Engineer: The target is a LIM zinc-binding domain-containing protein from Spirochaetales, possibly a single domain of it.

Target sequence: MKTLVCDVCKRPIQSPLKDRNYFHIEHRDLCEPCKDQLDMSLKPVMRAKHPFNYEWYQRLVMDSIEKAVSKGRF

Starting antibody Fv: VH: EVQLVQSGAEVKKPGSSVKVSCKASGGSFNDYAISWVRQAPGQGLEWMGAIILSIELANYAQKFQGRVTITADESTSTAYMELSSLRSEDTAVYYCARGLYDGDVLEYWGQGTLVTVSS VL: NFMLTQPHSVSESPGKTVTISCTRSSGKIDGYRLQWYQQRPGSAPTTVIYEDSKRPSGVPDRFSGSIDSSSNSASLTISGLKTEDEADYYCQSSDSITDIVIFGGGTKLTVL

Co-folded model of the target and the binder:
Amino acid sequence: MKTLVCDVCKRPIQSPLKDRNYFHIEHRDLCEPCKDQLDMSLKPVMRAKHPFNYEWYQRLVMDSIEKAVSKGRF
Amino acid sequence: EVQLVQSGAEVKKPGSSVKVSCKASGGSFNDYAISWVRQAPGQGLEWMGAIILSIELANYAQKFQGRVTITADESTSTAYMELSSLRSEDTAVYYCARGLYDGDVLEYWGQGTLVTVSS
Amino acid sequence: NFMLTQPHSVSESPGKTVTISCTRSSGKIDGYRLQWYQQRPGSAPTTVIYEDSKRPSGVPDRFSGSIDSSSNSASLTISGLKTEDEADYYCQSSDSITDIVIFGGGTKLTVL
């Protein structure tokens, strides 16, 4: 059985349970710590956005994840 | 008072690259976005892209995608714009501007940097 | 992606009133903020109207901005024209999803 790995930090996800200890977002898998870092980093940007738009949010999330995948961290 | 001070004028040959700096003083560097806007002689304003400083995430106009890289250095409060594969039509004044929110309102502008591309 | 269309030039006499239009090609003009910038020759742009109709500190109240939702356009109105108002004027908005910023083509104001 293949080990699931966080696409950002590259650490194995032990006993994976979707939406509990890892999150599948488009084509990427994030461990819970990396998902928490994503959410915290986006808070001030989301608060500044007026008016809020869900498509904008989806783009922001994916762009942030792809940058973090390339960098190995948020 | 917020000030944006840009690097000096440059003369470049076709095919080369240019990197223009924009140093911000006053206010908090990480609370805003920095946009880059250029203006060819006798022409209008053209947005090139922006970077959201707090998450270091850049966004580019489609026309410049693949040729422009926008970065920032928090330790020096400086944003950078690098344009590669220069052509004569890239001759322009390049401005940085600090935008409120996601670069929507360009409230403060740098003095501009003339980049001349000639043989 | 959308376009903002401005007249290429306008002219008017000192003391009179001029209006510069800015028409958005797609998407609603009142769906996101619209700005106006003034650029005098040899200088960087400065903001004269932000968020449709607001004036920054130091901008005279003879500058006003408005939105007409029915024509999907914005207007910059300058009353009591002065020779110092002779400049290029640009409207600007953005795409609310992509954050791509779009400028109008610019309007040269001549004060005769």

Where is the site?

Analyst: It covers helical stretches from Ser41 to Ala48 and Glu55 to Lys71, plus the loop between them. Antibody residues are marked heavy or light, numbered sequentially along each chain; the rest are the target's. Every structure and binding effect here is computed, not measured.

Engineer: Does binding rise after heavy Leu57Ile with light Tyr32Phe?

Analyst: No, it is predicted to fall, so the start remains our template, the best design so far. There, heavy Leu57 rests against Asp63 and light Tyr32 against Pro51. The mutant cannot be placed reliably, leaving the cause open.

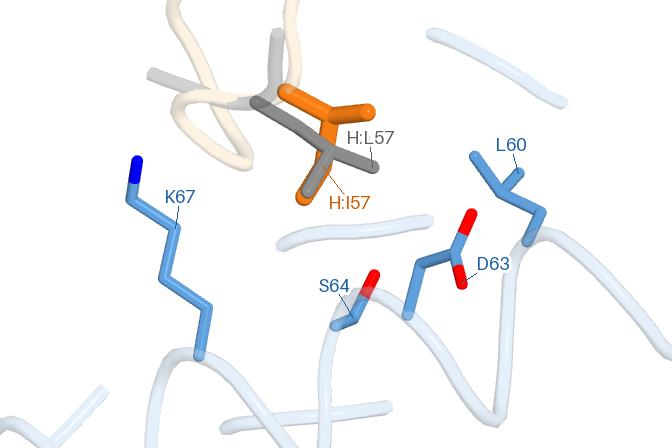
Heavy Leu57Ile, old side chain gray and new orange, with target Leu60, Asp63, Ser64 and Lys67 in blue. Throughout, dashed lines are the polar contacts of just the one model drawn; only those that persist from model to model count as bonds in the text.

Engineer: Would heavy Glu56Asp with heavy Tyr101Pro impair recognition?

Analyst: No, predicted recognition improves greatly, and this becomes the template. Heavy Asp56 keeps the Lys71 salt bridge and adds a salt bridge and backbone hydrogen bond to Lys67. Heavy Pro101 meets Pro44 as well as Ala48. Elsewhere, heavy Ser54 gains a hydrogen bond to Ser41, while light Asp99 loses its Arg59 salt bridge. Compact residues may fit these helices better, but neither mutation can be credited alone.

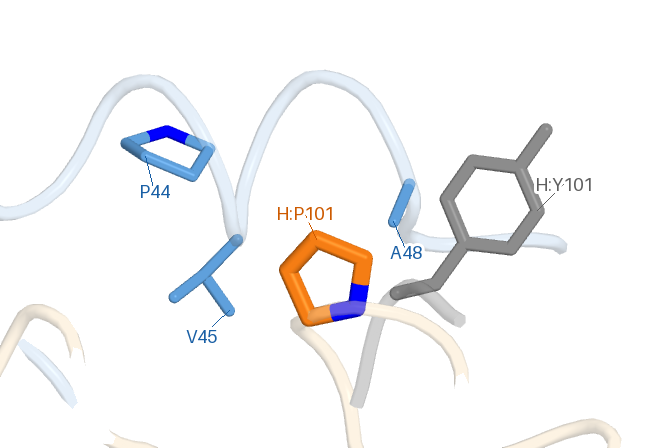
Heavy Tyr101Pro near target Pro44, Val45 and Ala48, with the old binder laid onto the new pose.

Engineer: Is the light Ser96Gly mutant worse than the template?

Analyst: No, it is predicted to be about equivalent, and serine stays. Pro51 packing goes, but the hydrogen bond to Lys49 survives, since it uses the antibody's backbone. Light Asp99 regains Arg59, perhaps compensating.

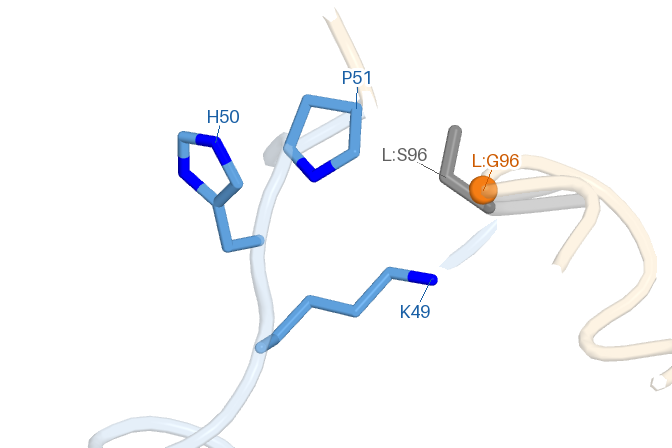
Light Ser96Gly with target Lys49, His50 and Pro51.

Engineer: Does binding rise after light Ser96Phe with light Asp99Gln?

Analyst: No, computed binding falls. Phenylalanine covers more of the loop, but glutamine gives up the Lys49 salt bridge while still hydrogen-bonding to Trp56. The lost charge pair may outweigh the added packing.

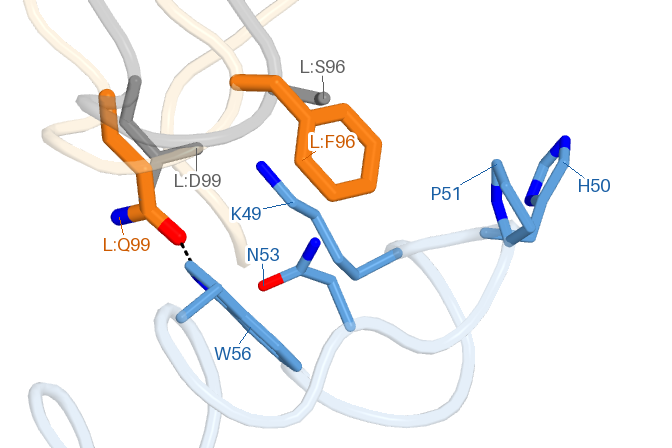
Light Ser96Phe and Asp99Gln with target Lys49, His50, Pro51, Asn53 and Trp56.

Engineer: Would heavy Ser54Ile with light Arg33Tyr impair recognition?

Analyst: Yes, severely, in the prediction. In the template, heavy Ser54 and light Arg33 hydrogen-bond to the backbone of Ser41 and Ala48, respectively. Both anchors may be lost, though the mutant has no dependable structure to show it.

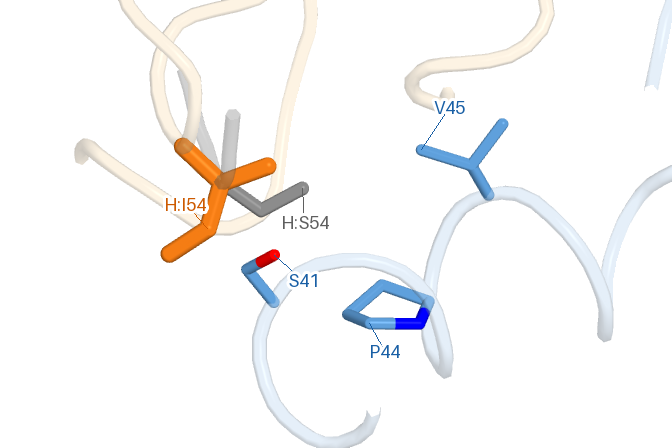
Heavy Ser54Ile with target Ser41, Pro44 and Val45.

Engineer: Is heavy Ile55His with light Ser96Asp worse than the template?

Analyst: Yes, it is predicted to be far worse, with its placement uncertain. Heavy Ile55 lies against Ser41, Leu42 and Leu60, a largely nonpolar patch that may not suit histidine. Adding charge at light 96, beside Pro51, could also contribute.

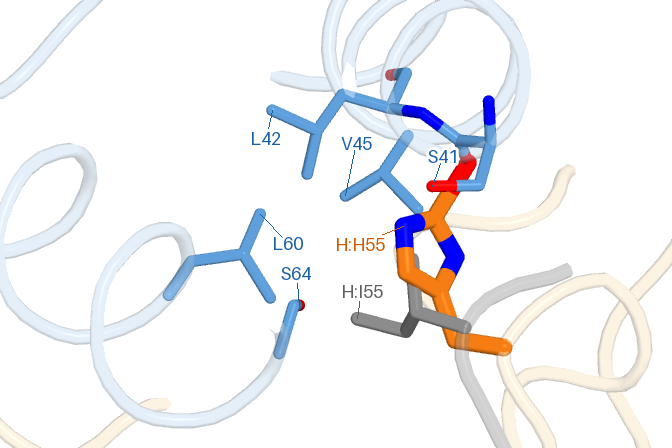
Heavy Ile55His with target Ser41, Leu42, Val45 and Leu60.

Engineer: Does binding rise after light Arg33Met with light Ser96Phe?

Analyst: No, predicted binding drops sharply, and no trustworthy complex emerges. Methionine lacks arginine's hydrogen-bond donors for the Ala48 backbone. The earlier mutant with this phenylalanine still docks, so suspicion leans toward losing light Arg33.

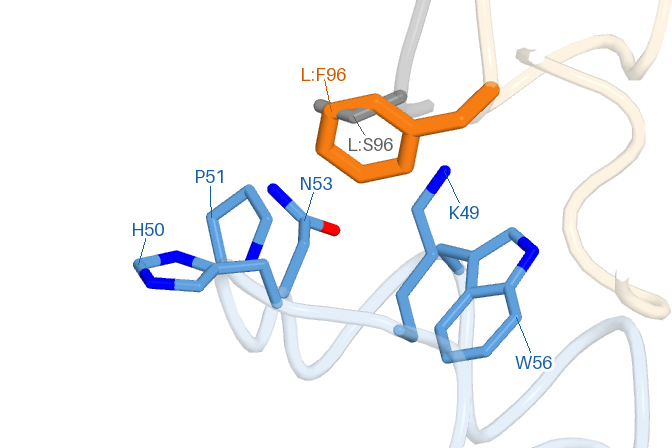
Light Ser96Phe with target Lys49, His50, Pro51 and Asn53.

Engineer: Would heavy Ile55Gln with light Asp99Val impair recognition?

Analyst: Yes, a large loss is expected. The new contacts are unclear, but glutamine brings polarity to the Leu42 and Leu60 patch, and valine can reproduce neither the Lys49 salt bridge nor a side-chain hydrogen bond to Trp56.

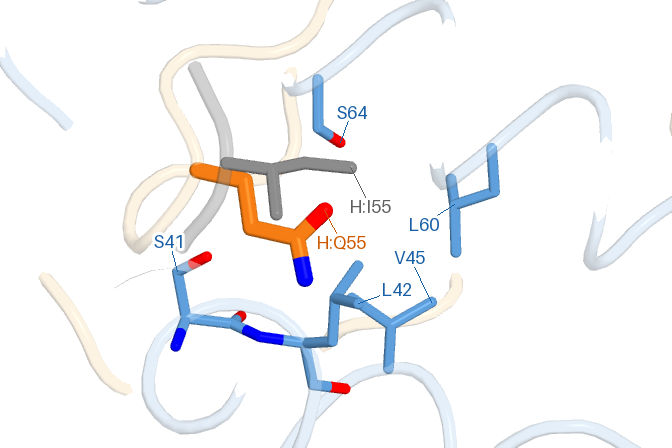
Heavy Ile55Gln, laid onto the earlier design's pose, with target Ser41, Leu42, Val45 and Leu60.

Engineer: Is heavy Ile52Leu worse than the template?

Analyst: No, it is predicted to bind better and is carried forward. Isoleucine only grazes Val45, while leucine brushes both Val45 and Leu60. Heavy Ile55 now also rests on Val45, so the benefit may come through a better-seated neighbour.

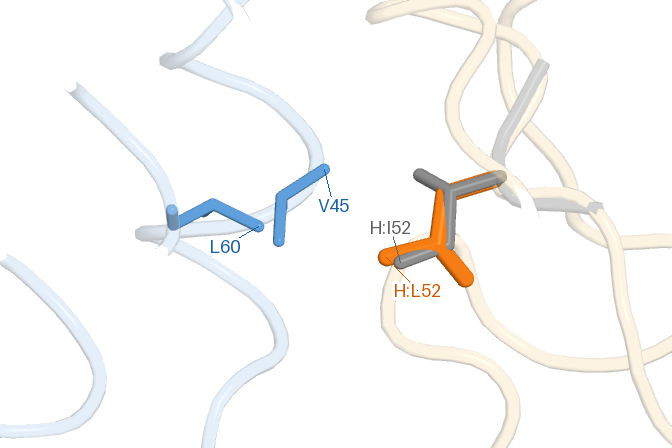
Heavy Ile52Leu with target Val45 and Leu60.

Engineer: Does binding rise after heavy Leu57Ile alone?

Analyst: No, computed binding stays about flat, and leucine remains. Both isomers lie against Asp63, Ser64 and Lys67. That points to light Tyr32Phe as the first mutant's liability, although the template differs.

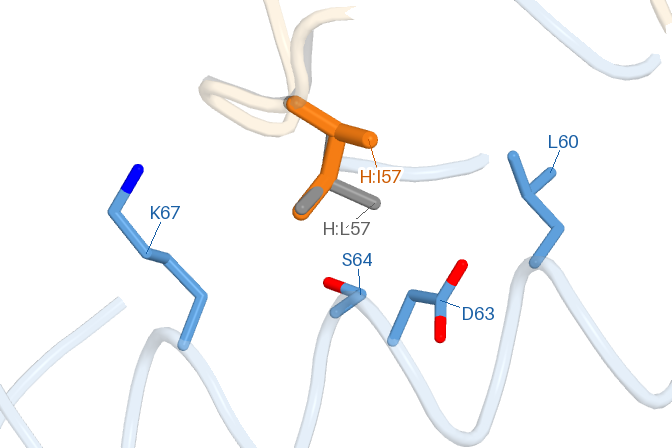
Heavy Leu57Ile with target Leu60, Asp63, Ser64 and Lys67.

Engineer: Would heavy Pro101Tyr with light Ser96Leu impair recognition?

Analyst: Yes, modelled recognition weakens. Tyrosine trades Pro44 for His50, and neighbouring heavy Asp102 leaves Ala48. Light Leu96 keeps serine's contacts and adds Asn53. Losing proline's fit against the helix is a plausible cause, but it is not isolated.

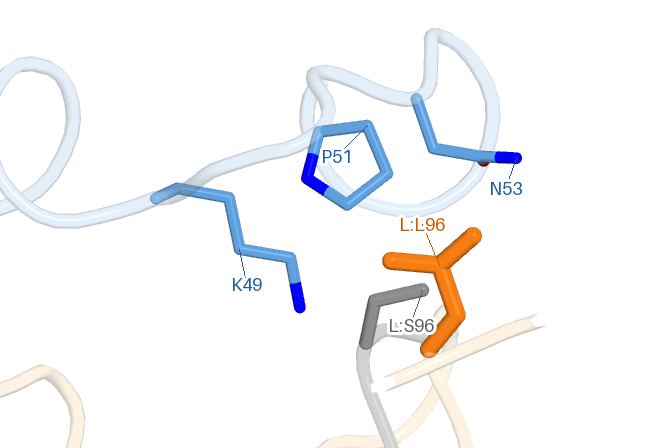
Light Ser96Leu with target Lys49, Pro51 and Asn53.

Engineer: Is heavy Ser54Arg with light Asp95Glu worse than the template?

Analyst: Yes, it is predicted to be worse. Arginine touches Ser41 and Pro44 but lacks serine's hydrogen bond to the Ser41 backbone. Either acid at light 95 only skims Lys49, so the heavy mutation seems the likelier cause.

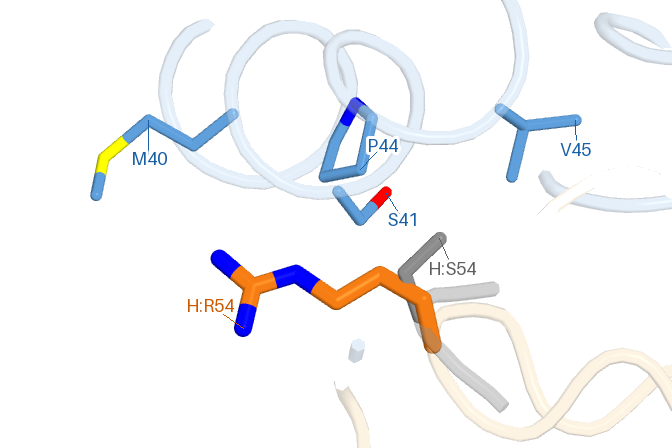
Heavy Ser54Arg with target Met40, Ser41, Pro44 and Val45.

Engineer: Does binding rise after light Arg33Tyr with light Ser96Asp?

Analyst: No, it is expected to fall steeply, with no reliable docking. The original residues hydrogen-bond to Ala48 and Lys49. Every mutant replacing light Arg33 fares far worse, though always alongside another mutation.

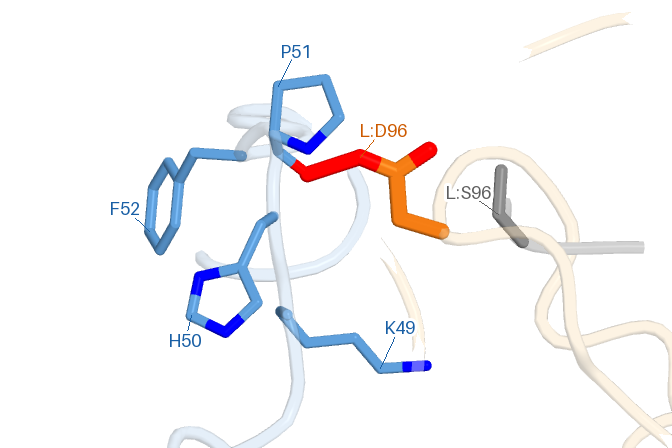
Light Ser96Asp with target Lys49, His50, Pro51 and Phe52.

Engineer: Would heavy Leu100Trp with heavy Asp102Ile impair recognition?

Analyst: Yes, the prediction has it impaired. Heavy 100 exchanges a faint contact with Ala48 for one with His50. Heavy Ile102 adds Val45 and Trp56 to Ala48 and Lys49, while light Ile97 leaves Asn53. These contacts do not clearly explain the decline.

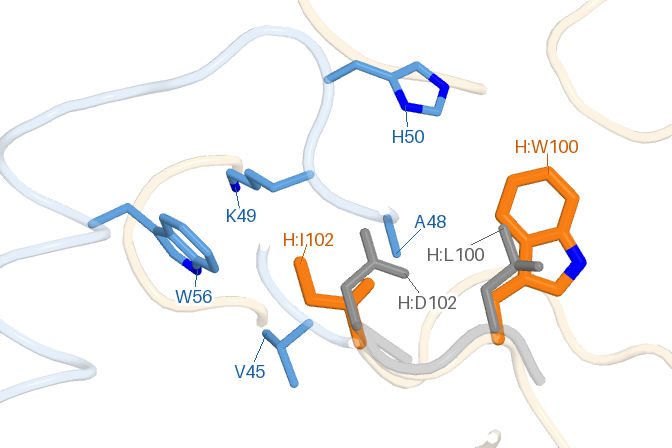
Heavy Asp102Ile and Leu100Trp with target Val45, Ala48, Lys49, His50 and Trp56.

Engineer: Is heavy Ser54Ile alone worse than the template?

Analyst: Yes, its computed binding is weaker. Simple packing replaces the hydrogen bond to Ser41, and heavy Ile55 loses Leu42 and Val45. The small hydroxyl side chain apparently anchors this loop while leaving its neighbour room.

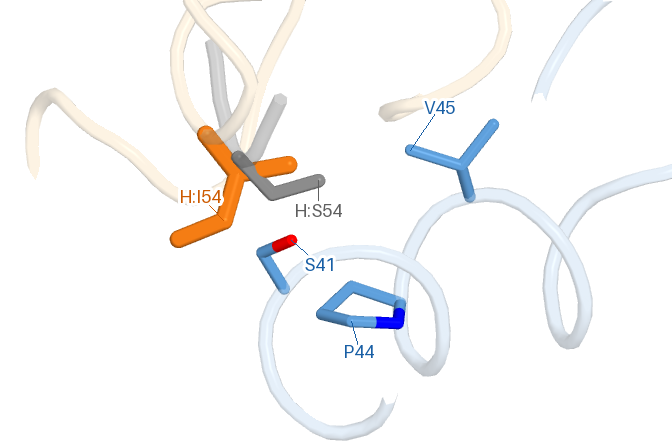
Heavy Ser54Ile with target Ser41, Pro44 and Val45.

Engineer: Does binding rise after heavy Ile55Val with heavy Asp102Asn?

Analyst: Yes, predicted binding rises, and both enter the template. Valine keeps Ser41, Leu42 and Val45 but releases Leu60. Asparagine keeps Ala48 and trades Lys49 for Val45. A smaller hydrophobe may sit more easily, or a neutral amide may suit this nonpolar surface; the effects cannot be separated.

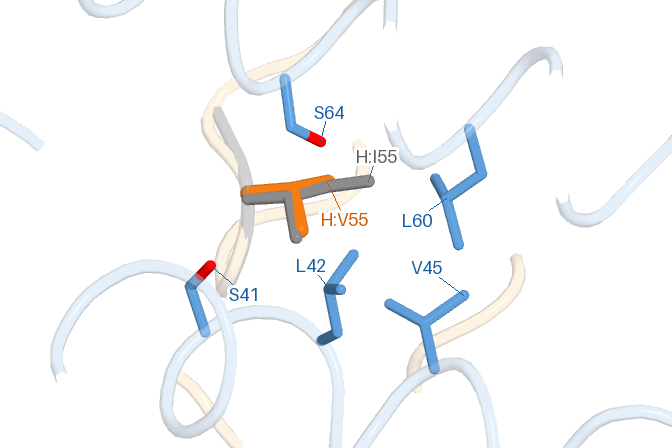
Heavy Ile55Val with target Ser41, Leu42, Val45 and Leu60.

Engineer: Would heavy Val55Leu with heavy Val105Pro impair recognition?

Analyst: Yes, modelled recognition suffers. Leucine reaches Leu60, but heavy Leu57 loses Ser64 and Lys67, and heavy Asn102 loses Val45. Neither residue at heavy 105 contacts the target consistently. Leucine's bulk or proline's backbone constraint could be shifting the loops.

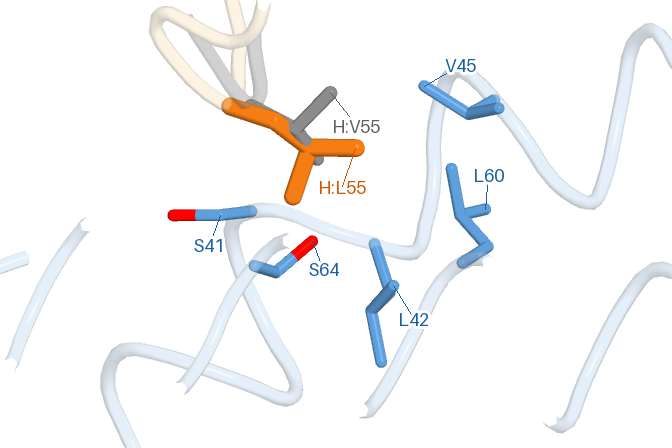
Heavy Val55Leu with target Ser41, Leu42, Val45, Leu60 and Ser64.

Engineer: Which design is best overall?

Analyst: The template carrying heavy Ile52Leu, Ile55Val, Glu56Asp, Tyr101Pro and Asp102Asn, with the light chain unchanged. It is predicted to bind far better than the start, through a confidently modelled interface.

Its sequence: VH: EVQLVQSGAEVKKPGSSVKVSCKASGGSFNDYAISWVRQAPGQGLEWMGAILLSVDLANYAQKFQGRVTITADESTSTAYMELSSLRSEDTAVYYCARGLPNGDVLEYWGQGTLVTVSS VL: NFMLTQPHSVSESPGKTVTISCTRSSGKIDGYRLQWYQQRPGSAPTTVIYEDSKRPSGVPDRFSGSIDSSSNSASLTISGLKTEDEADYYCQSSDSITDIVIFGGGTKLTVL

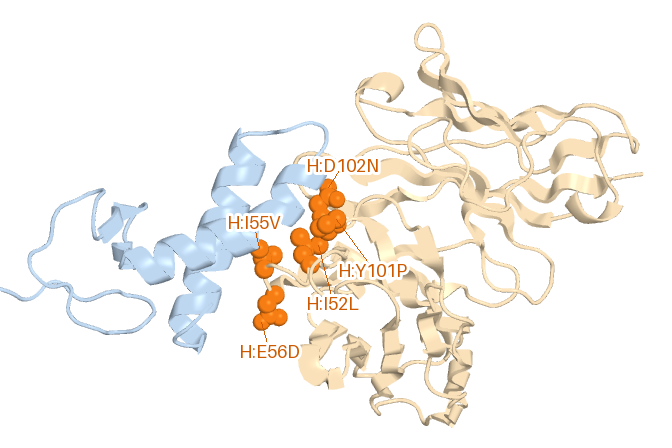
The whole final complex, target pale blue and binder pale orange, with side chains that differ from the start as orange spheres.

Engineer: What does this target want from a binder?

Analyst: Along the helix from Ser41 to Ala48, the predictions favor compact residues: heavy Ser54 bonding to the backbone, nonpolar heavy Val55 against Leu42 and Val45, heavy Pro101 on Pro44, and neutral heavy Asn102 by Ala48, with heavy Leu52 at the edge. On the other helix, they favor a short acid at heavy 56 for Lys67 and Lys71, and either leucine or isoleucine at heavy 57.

Around the target's loop, they favor keeping light Tyr32 on Pro51, light Arg33 bonded to the Ala48 backbone, and light Asp99 paired with Lys49 and Trp56. Light 96 and 97 bond through their backbones to Lys49 and Arg59, and serine or glycine serves at light 96.

They disfavor bulk at heavy 54. On evidence from paired mutations only, they also disfavor polar residues at heavy 55, an acid at light 96, and replacing light Arg33 or Asp99. Extra packing alone is no assurance of better predicted binding.